Scientist: The target is a DUF6881 domain-containing protein from Xanthomonadaceae, and the stretch used here may be only one domain of it. Target sequence: MKYVKVKWIHDFLDEPIELYSELDDQLWEKRKIEIYADGRRDFASKAQSSGSAKLSICQLPPSAEISLDPQFIVLPLSAKSFEELWSAAVGRVAK
The binder is a nanobody of 113 residues. Starting sequence: EVQLVESGGGVVQPGGSLRLSCVASRIDVSKVQMAWYRQTPGNQRDWLATITSRGNLIYADSVKGRFTVSRDNAKNTVYLQMNSLRPEDTALYYCRDFFNGYWGQGTLVTVSS

Here is the predicted structure of the unmutated complex.
Amino acid sequence: MKYVKVKWIHDFLDEPIELYSELDDQLWEKRKIEIYADGRRDFASKAQSSGSAKLSICQLPPSAEISLDPQFIVLPLSAKSFEELWSAAVGRVAK
Amino acid sequence: EVQLVESGGGVVQPGGSLRLSCVASRIDVSKVQMAWYRQTPGNQRDWLATITSRGNLIYADSVKGRFTVSRDNAKNTVYLQMNSLRPEDTALYYCRDFFNGYWGQGTLVTVSS
Repeated sequence: MKYVKVKWIHDFLDEPIELYSELDDQLWEKRKIEIYADGRRDFASKAQSSGSAKLSICQLPPSAEISLDPQFIVLPLSAKSFEELWSAAVGRVAK
Repeated sequence: EVQLVESGGGVVQPGGSLRLSCVASRIDVSKVQMAWYRQTPGNQRDWLATITSRGNLIYADSVKGRFTVSRDNAKNTVYLQMNSLRPEDTALYYCRDFFNGYWGQGTLVTVSS
């Protein structure tokens, strides 16, 4: 599995400001976390989702191609950090 | 496989207008983020404008007020309306979704008197 964080620079309240992806070796998204400016978190996997979050229907492009759009900043992400964010997002909805 | 086909380019005088089209297949333009780019020889591709799946619009400073992005979900098409064209807008224009690493052939816009 590979893990990617993308910051998205914009002023919209209804678009995520951070996107976290768990990807397989072919760069297909297996789990996703979306964070909004107000702190709301949405998540998606094959088994479950919250809000409007959905898994990507395309393979993730290389970081260099994402960065052609200056609104996006690609950052390193560890599996541990992704798991912590995932557990917090899913646990909040399960309440 | 996702395919994006750009069209509508041509030769136009300064101050003129053109509307570019990006017809998508195997992806729903209403469900993804779409963007326009352009490239001149010897330079990197420049981002111009984005339309989000929710319809939010973002423009590069160089084209604000002159270019408008729109889409027609029934035709699965995204448009770039280009007004007040300048010789500096001469370039090969591309559309792409945010998650697609594929670049099409593009459509050539030439602004000359």
What does the site on the target look like, and how does the starting binder sit on it?

Colleague: The site is a greasy patch edged with acid. W8, L19, I66, L68 and F72 supply the hydrophobic surface, with F12 nearby and the loop from I57 to P62 along one side. D14, E15, E65 and D69 supply negative charge. On the binder, CDR2 covers the F12 to E15 stretch: T52 touches W8 and hydrogen-bonds to E15, R54 reaches D14, N56 bonds to D14 and E15, and I58 lies on F12. In CDR3, R96 forms a salt bridge with E65, and F98 covers I66 and F72. Q33 in CDR1 rests on W8. Residues are numbered straight along each chain, not by an antibody scheme.

Everything here, structures and outcomes alike, is computed rather than measured, so real binding could turn out differently. Each step alters the parent sequence, which is replaced only when a change is predicted to beat it.

Scientist: Start with CDR1. After I27F, how well does this binder bind?

Colleague: Probably about as well as before, so the parent sequence stays. I27 has no steady contact with the target in the parent sequence. F27 does find one, against the target's I57, and the binder's F98 also comes to touch D69. Both side chains are hydrophobic, and one extra greasy contact at the rim is probably too little to matter.

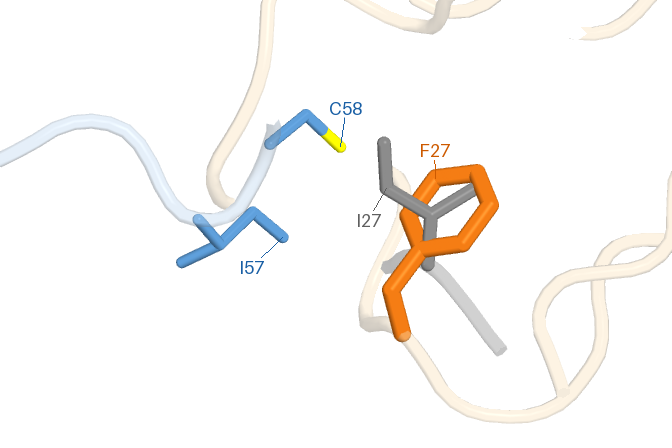
Close-up of I27F with the target's I57 and C58; the old side chain is gray, the new one orange and the target's residues blue. Throughout, dashed lines are the polar contacts of just the one model drawn; some don't hold up in repeat predictions, and the text doesn't count them.

Scientist: Next is Q33M, also in CDR1, where Q33 lies against the target's W8. What would you expect if it were applied to the binder and then tested against the target?

Colleague: Expect roughly unchanged binding, and no new parent sequence. M33 keeps the contact with W8 and adds one with F72, while F98 and F99 pick up D69 and F72. Methionine is about as long as glutamine but greasier, which fits the added contact with F72. Even so, more contact here doesn't translate into a better predicted binder.

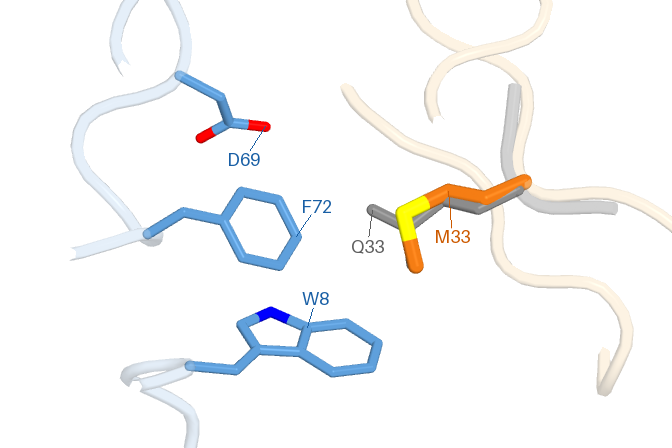
Close-up of Q33M with the target's W8, D69 and F72.

Scientist: Now CDR2. R54 bonds to the backbone of the target's D14, lies against that residue, and bonds to S52. Suppose someone swapped in R54L. Would that be an upgrade for binding?

Colleague: No, a downgrade as predicted, and a plain one. The parent sequence is kept. The model doesn't settle on a reliable placement for the L54 variant, so there are no new contacts to read. The likely reason is charge and polarity: leucine can neither make those hydrogen bonds nor offer a positive charge to an acidic stretch.

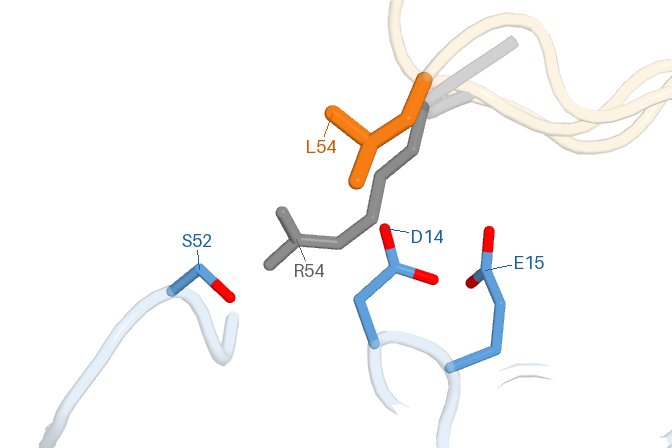
Close-up of R54L laid onto the earlier design's pose, with the target's D14, E15 and S52.

Scientist: I58 is at the end of CDR2, against the target's F12 and Q71. After I58V, how well does this binder bind?

Colleague: Probably about as well as before, so I58 remains. V58 touches the same two residues, F12 and Q71. Valine is a slightly smaller version of the same branched, greasy side chain, and the site seems to tolerate the lost bulk.

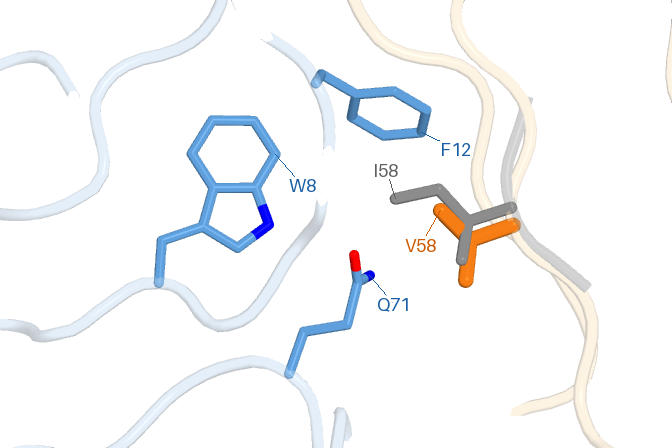
Close-up of I58V with the target's W8, F12 and Q71.

Scientist: On to CDR3, where F98 covers the target's I66 and F72. What would you expect from F98L?

Colleague: Expect roughly unchanged binding, with the parent sequence carried on. L98 keeps F72 but trades I66 for W8. Around it, I27 reaches I57, F99 reaches F72, and the hydrogen bond to D69 passes from the binder's W47 to its Y37. Leucine is still large and hydrophobic, which is probably enough on a greasy patch.

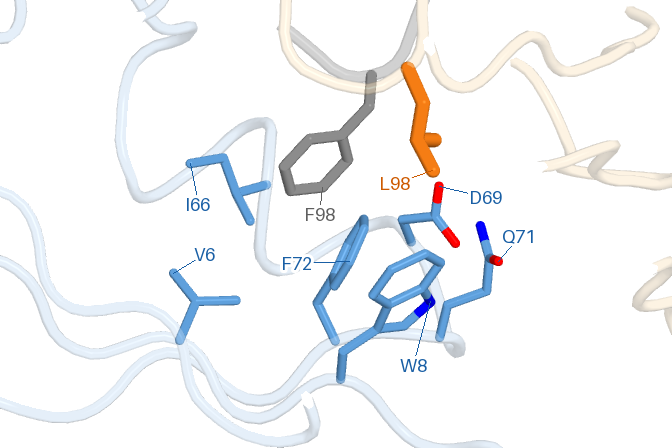
Close-up of F98L with the target's V6, W8, I66, D69, Q71 and F72.

Scientist: T52 in CDR2 touches the target's W8 and E15 and hydrogen-bonds to E15. Suppose someone swapped in T52H. Would that be an upgrade?

Colleague: No, a downgrade, and a large one by the predictions. T52 stays. The model gives no trustworthy placement for the H52 variant, so its contacts can't be compared. Histidine is much bulkier than threonine, and a plausible reading is that this spot between W8 and E15 has little room for it.

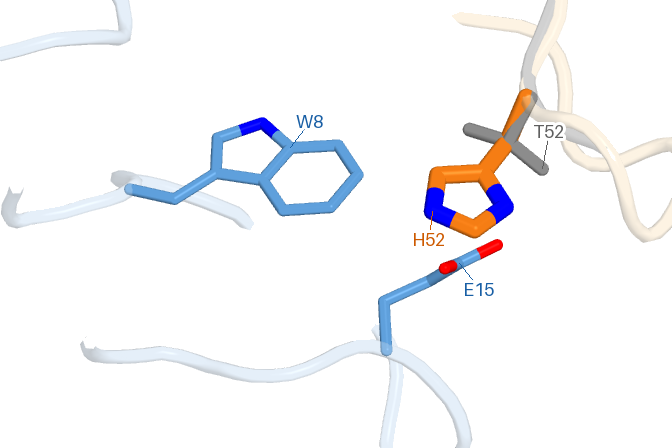
Close-up of T52H laid onto the earlier design's pose, with the target's W8 and E15.

Scientist: Back to position 33, with Q33N. How well does this binder bind after that?

Colleague: Probably far better than before, and N33 enters the parent sequence. Oddly, the new side chain does less itself: Q33 lay against W8, while N33 hardly meets it. The gains are in its neighbours. V2 now touches the target's C58, I27 touches I57, and Y37 takes over the hydrogen bond to D69 from W47, though F98 lets go of I66. Asparagine is shorter than glutamine and still polar, so the smaller size may let the binder settle more closely. That is an inference, and the contacts alone don't account for so large a gain.

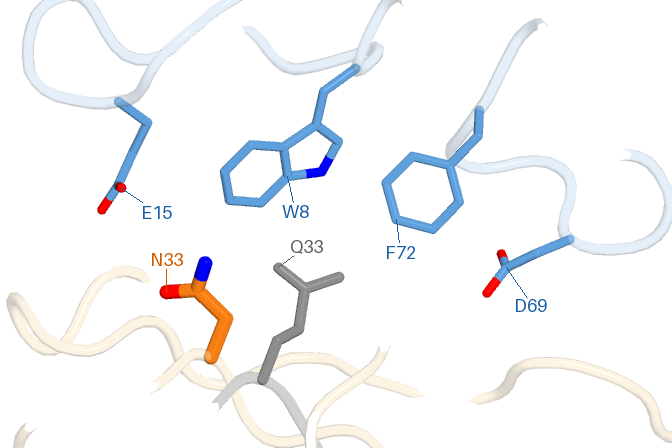
Close-up of Q33N with the target's W8, E15, D69 and F72.

Scientist: With N33 in place, take N56R in CDR2. N56 touches the target's F12 and hydrogen-bonds to D14 and E15. What would you expect?

Colleague: Expect roughly unchanged binding, so N56 is kept. R56 still lies on F12 and swaps the two hydrogen bonds for a salt bridge with D14. N33 now rests on W8, but Y102 loses its hydrogen bond to Q59. Arginine's positive charge suits the acidic surface, yet it probably only replaces what asparagine was already providing.

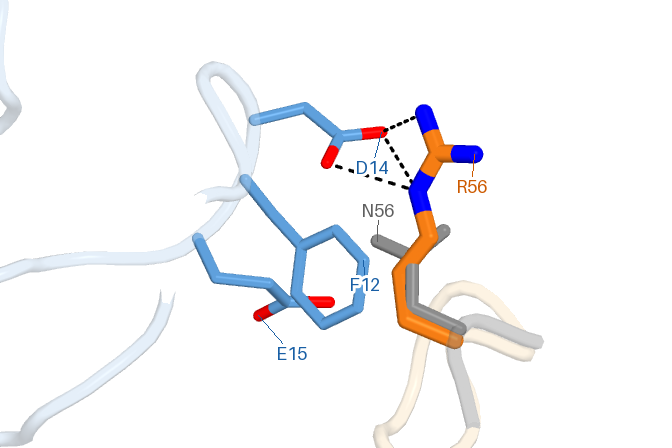
Close-up of N56R with the target's F12, D14 and E15.

Scientist: Next door is L57, which only grazes the target's F12. Suppose someone swapped in L57Y. Would that be an upgrade for binding?

Colleague: No, more of a wash, as far as the model can tell, and the parent sequence stands. Y57 also does no more than graze F12. Elsewhere F98 gains Q71, and F99 exchanges V6 for L60. This side chain seems to point at little of the target, so its identity probably matters little.

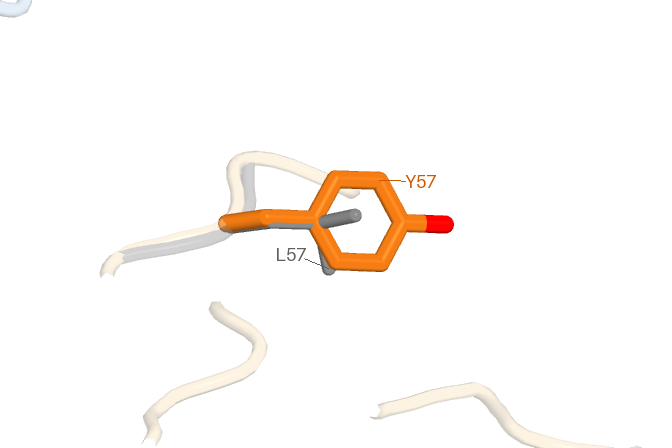
Close-up of L57Y, where no target residue is close enough to be drawn.

Scientist: T52 again, this time T52N. How well does this binder bind afterwards?

Colleague: Probably far less well than before, so T52 stays. N52 still touches E15 and bonds to it, and even adds a hydrogen bond to D14 and a contact with F12. What it gives up is W8. Nearby, W47 loses D69 and P70, and T50 loses its bond to Q71, while N33 gains a bond to E15 and R54 a salt bridge with D14. More polar contacts don't rescue the design. Losing the W8 contact and W47's packing may cost more.

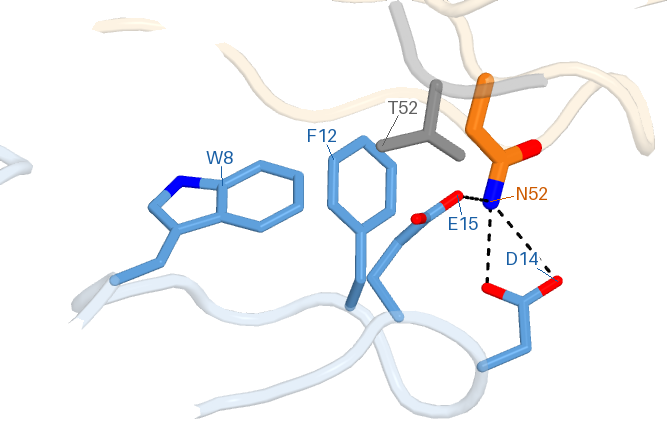
Close-up of T52N with the target's W8, F12, D14 and E15.

Scientist: And T52I, which is greasy where asparagine is polar?

Colleague: Expect much weaker binding, likely, and no change to the parent sequence. I52 keeps its contact with both W8 and E15 but can't hydrogen-bond to E15. N56 loses its bond to E15 as well, and N100 loses C58. Set beside T52N, this suggests that position 52 has two jobs, touching W8 and bonding to E15. Asparagine keeps only the second and isoleucine only the first.

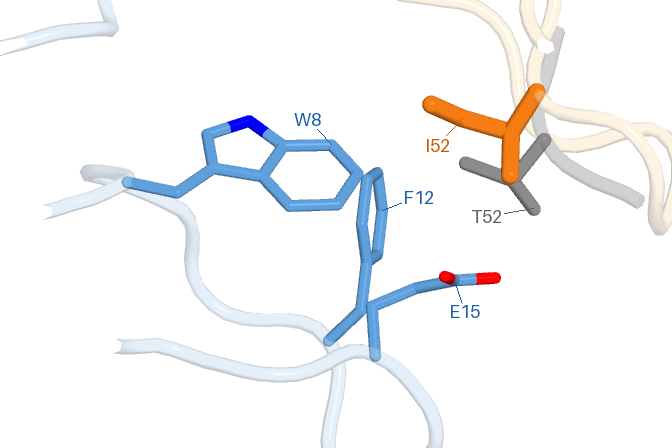
Close-up of T52I with the target's W8, F12 and E15.

Scientist: In CDR3, F99 lies among the target's V6, L19, I66 and F72. Suppose someone swapped in F99E. Would that be an upgrade?

Colleague: No, a downgrade, and predicted to be a severe one. F99 is retained. E99 leaves all four hydrophobic residues and only brushes the loop from S56 to Q59. F98 also loses W8, and W103 loses its hydrogen bond to E65. A negative charge is a poor match for a greasy pocket, which probably explains most of this.

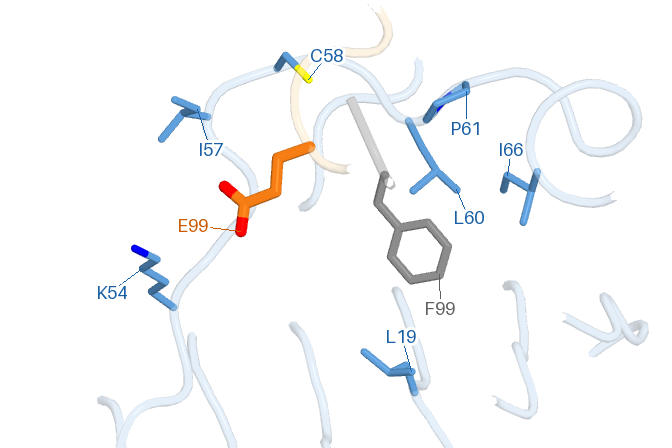
Close-up of F99E with the target's L19, K54, I57, C58, L60, P61 and I66.

Scientist: G101 is further along CDR3 and has no side chain to offer, only a backbone-to-backbone hydrogen bond with the target's Q59. After G101F, how well does this binder bind?

Colleague: Probably better than before, so F101 joins N33 in the parent sequence. The backbone bond with Q59 survives, and the new ring lies over Q59, L60 and P62. The one loss is F99's contact with V6. A large aromatic side chain suits this loop of leucine and prolines, and it likely adds greasy contact where glycine had none.

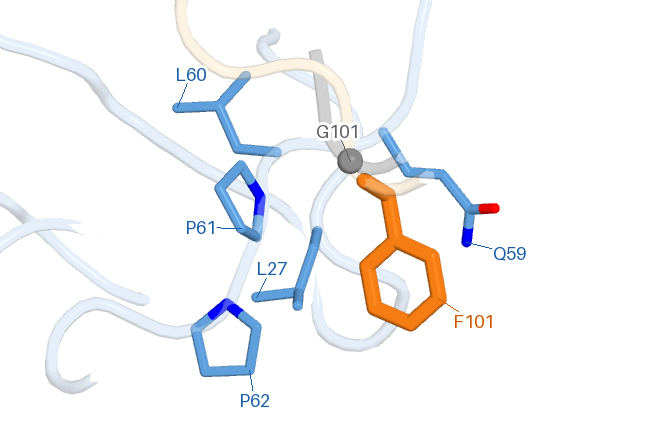
Close-up of G101F with the target's L27, Q59, L60, P61 and P62.

Scientist: Position 58 again. In the current parent sequence I58 touches the target's W8 and F12. What would you expect from I58K?

Colleague: Expect much weaker binding, likely, so I58 stays. K58 drops both aromatic residues, bonding to the backbone of I9 and lying on Q71 instead. F101 also loses its backbone bond with Q59 and its contact with L60, though it gains P61, and W103 gains L68. The likely cause is a charged side chain replacing a greasy one beside W8 and F12.

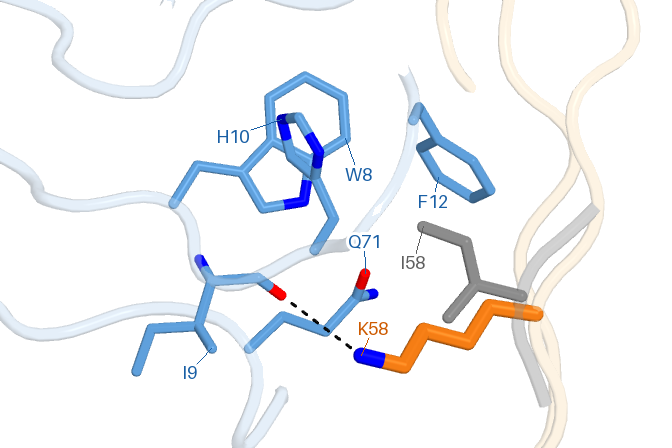
Close-up of I58K with the target's W8, I9, H10, F12 and Q71.

Scientist: Then I58M, which stays hydrophobic. Suppose someone swapped that in. Would it be an upgrade?

Colleague: No, a downgrade in the predictions, though a smaller one than lysine's. The parent sequence is unchanged. M58 holds on to W8 and F12 and adds H10, F101 gains P61, and W47 loses D69. On contacts alone this looks nearly even, so they don't really explain the result. Methionine is longer and more flexible than isoleucine, which may count against it.

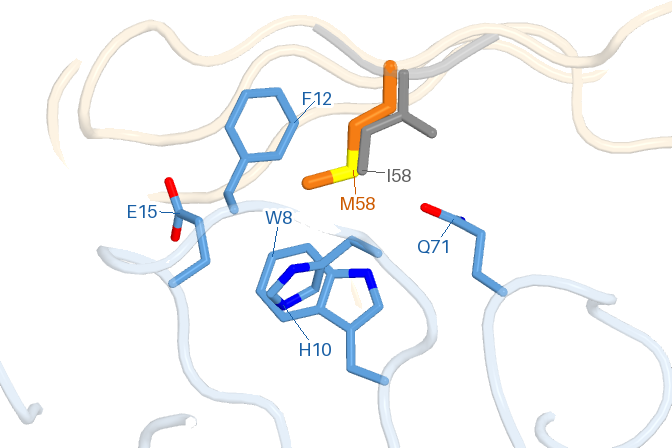
Close-up of I58M with the target's W8, H10, F12, E15 and Q71.

Scientist: N33 hardly meets the target's W8. After N33L, which is greasier, how well does this binder bind?

Colleague: Probably far less well than before, so N33 stays. L33 does lie against W8, F98 regains I66, and F99 reaches S56. In exchange, V2 loses I57 and C58, and W47 loses Q71. Touching W8 from position 33 is evidently not what the model rewards. Leucine's lack of polarity may be the problem.

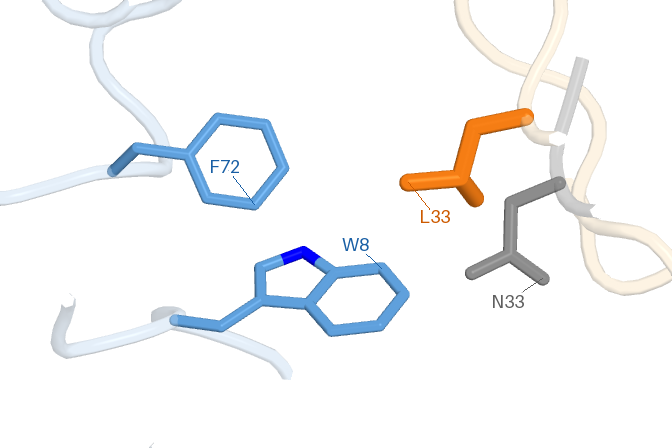
Close-up of N33L with the target's W8 and F72.

Scientist: R54 still bonds to the target's D14 backbone and to S52, but it also sits near the target's R40, a like charge. What would you expect from R54K?

Colleague: Expect roughly unchanged binding, and R54 is kept. K54 holds the bond to D14's backbone and the contact with that residue. It gives up S52, but it is also no longer crowded by R40, and F101 gains L27. Lysine keeps the positive charge that leucine lacked, which is probably why it does so much better here than leucine did.

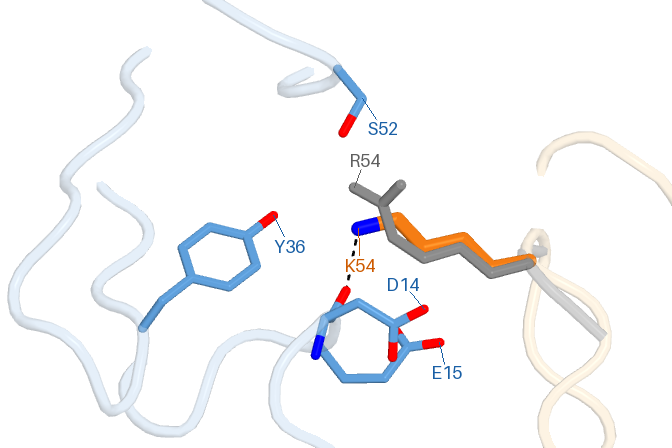
Close-up of R54K with the target's D14, E15, Y36 and S52.

Scientist: One more at position 33: N33F. Suppose someone swapped that in. Would it be an upgrade for binding?

Colleague: No, a downgrade, with a large predicted loss, so N33 remains. The model can't place the F33 variant dependably, which leaves no contacts to compare. Phenylalanine is bulky and nonpolar, and like leucine it probably doesn't suit this spot.

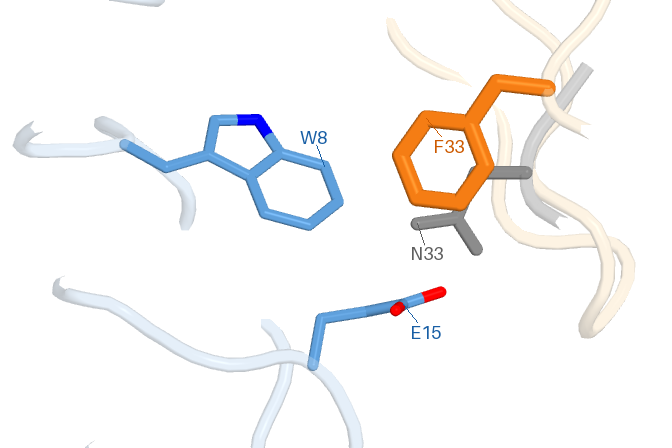
Close-up of N33F laid alongside the target's W8 and E15.

Scientist: So where does the parent sequence end up?

Colleague: It carries two changes from the start, Q33N and G101F, and is predicted to bind far better than the starting binder. Final sequence: EVQLVESGGGVVQPGGSLRLSCVASRIDVSKVNMAWYRQTPGNQRDWLATITSRGNLIYADSVKGRFTVSRDNAKNTVYLQMNSLRPEDTALYYCRDFFNFYWGQGTLVTVSS

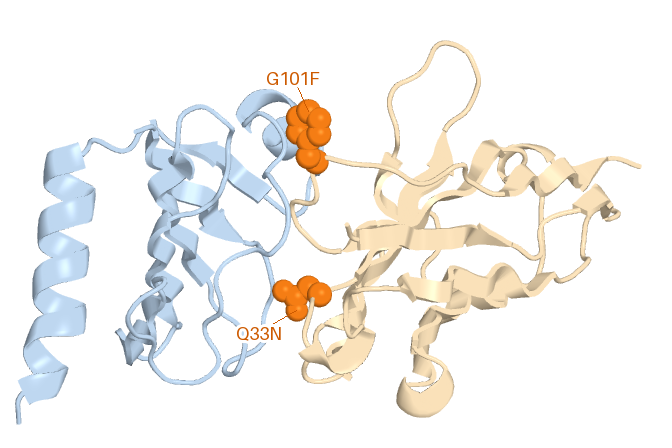
The whole final complex, with the target in pale blue, the binder in pale orange, and the side chains that differ from the start as orange spheres.

Scientist: What, then, does this target want from a binder?

Colleague: The predictions favor a greasy centre with polar and positive groups facing the acidic edge. In CDR3, position 99 should be hydrophobic to fill the patch around L19, L60, I66 and F72, and an acid there is heavily penalized. Position 98 also sits on that patch, and either phenylalanine or leucine serves. At 101, phenylalanine beats glycine by covering Q59, L60 and P62.

In CDR2, threonine is the clear choice at 52, because it both touches W8 and bonds to E15. Histidine, asparagine and isoleucine all fall far short. Position 54 wants a positive charge near D14, from arginine or lysine, not leucine. Position 56 accepts asparagine or arginine. Position 58 favors a branched greasy side chain, isoleucine or valine, although valine was tried only before N33 and F101 were in place. Methionine is worse there and lysine far worse.

Position 33 is the subtle one. Asparagine is strongly favored, glutamine and methionine look alike in the starting binder, and leucine and phenylalanine do badly once asparagine is there. So avoid filling that spot with grease just to reach W8. Positions 27 and 57 seem tolerant, at least of the single change tried at each. R96, with its salt bridge to E65, and W47, near D69 and P70, look useful too, but no change tests either one.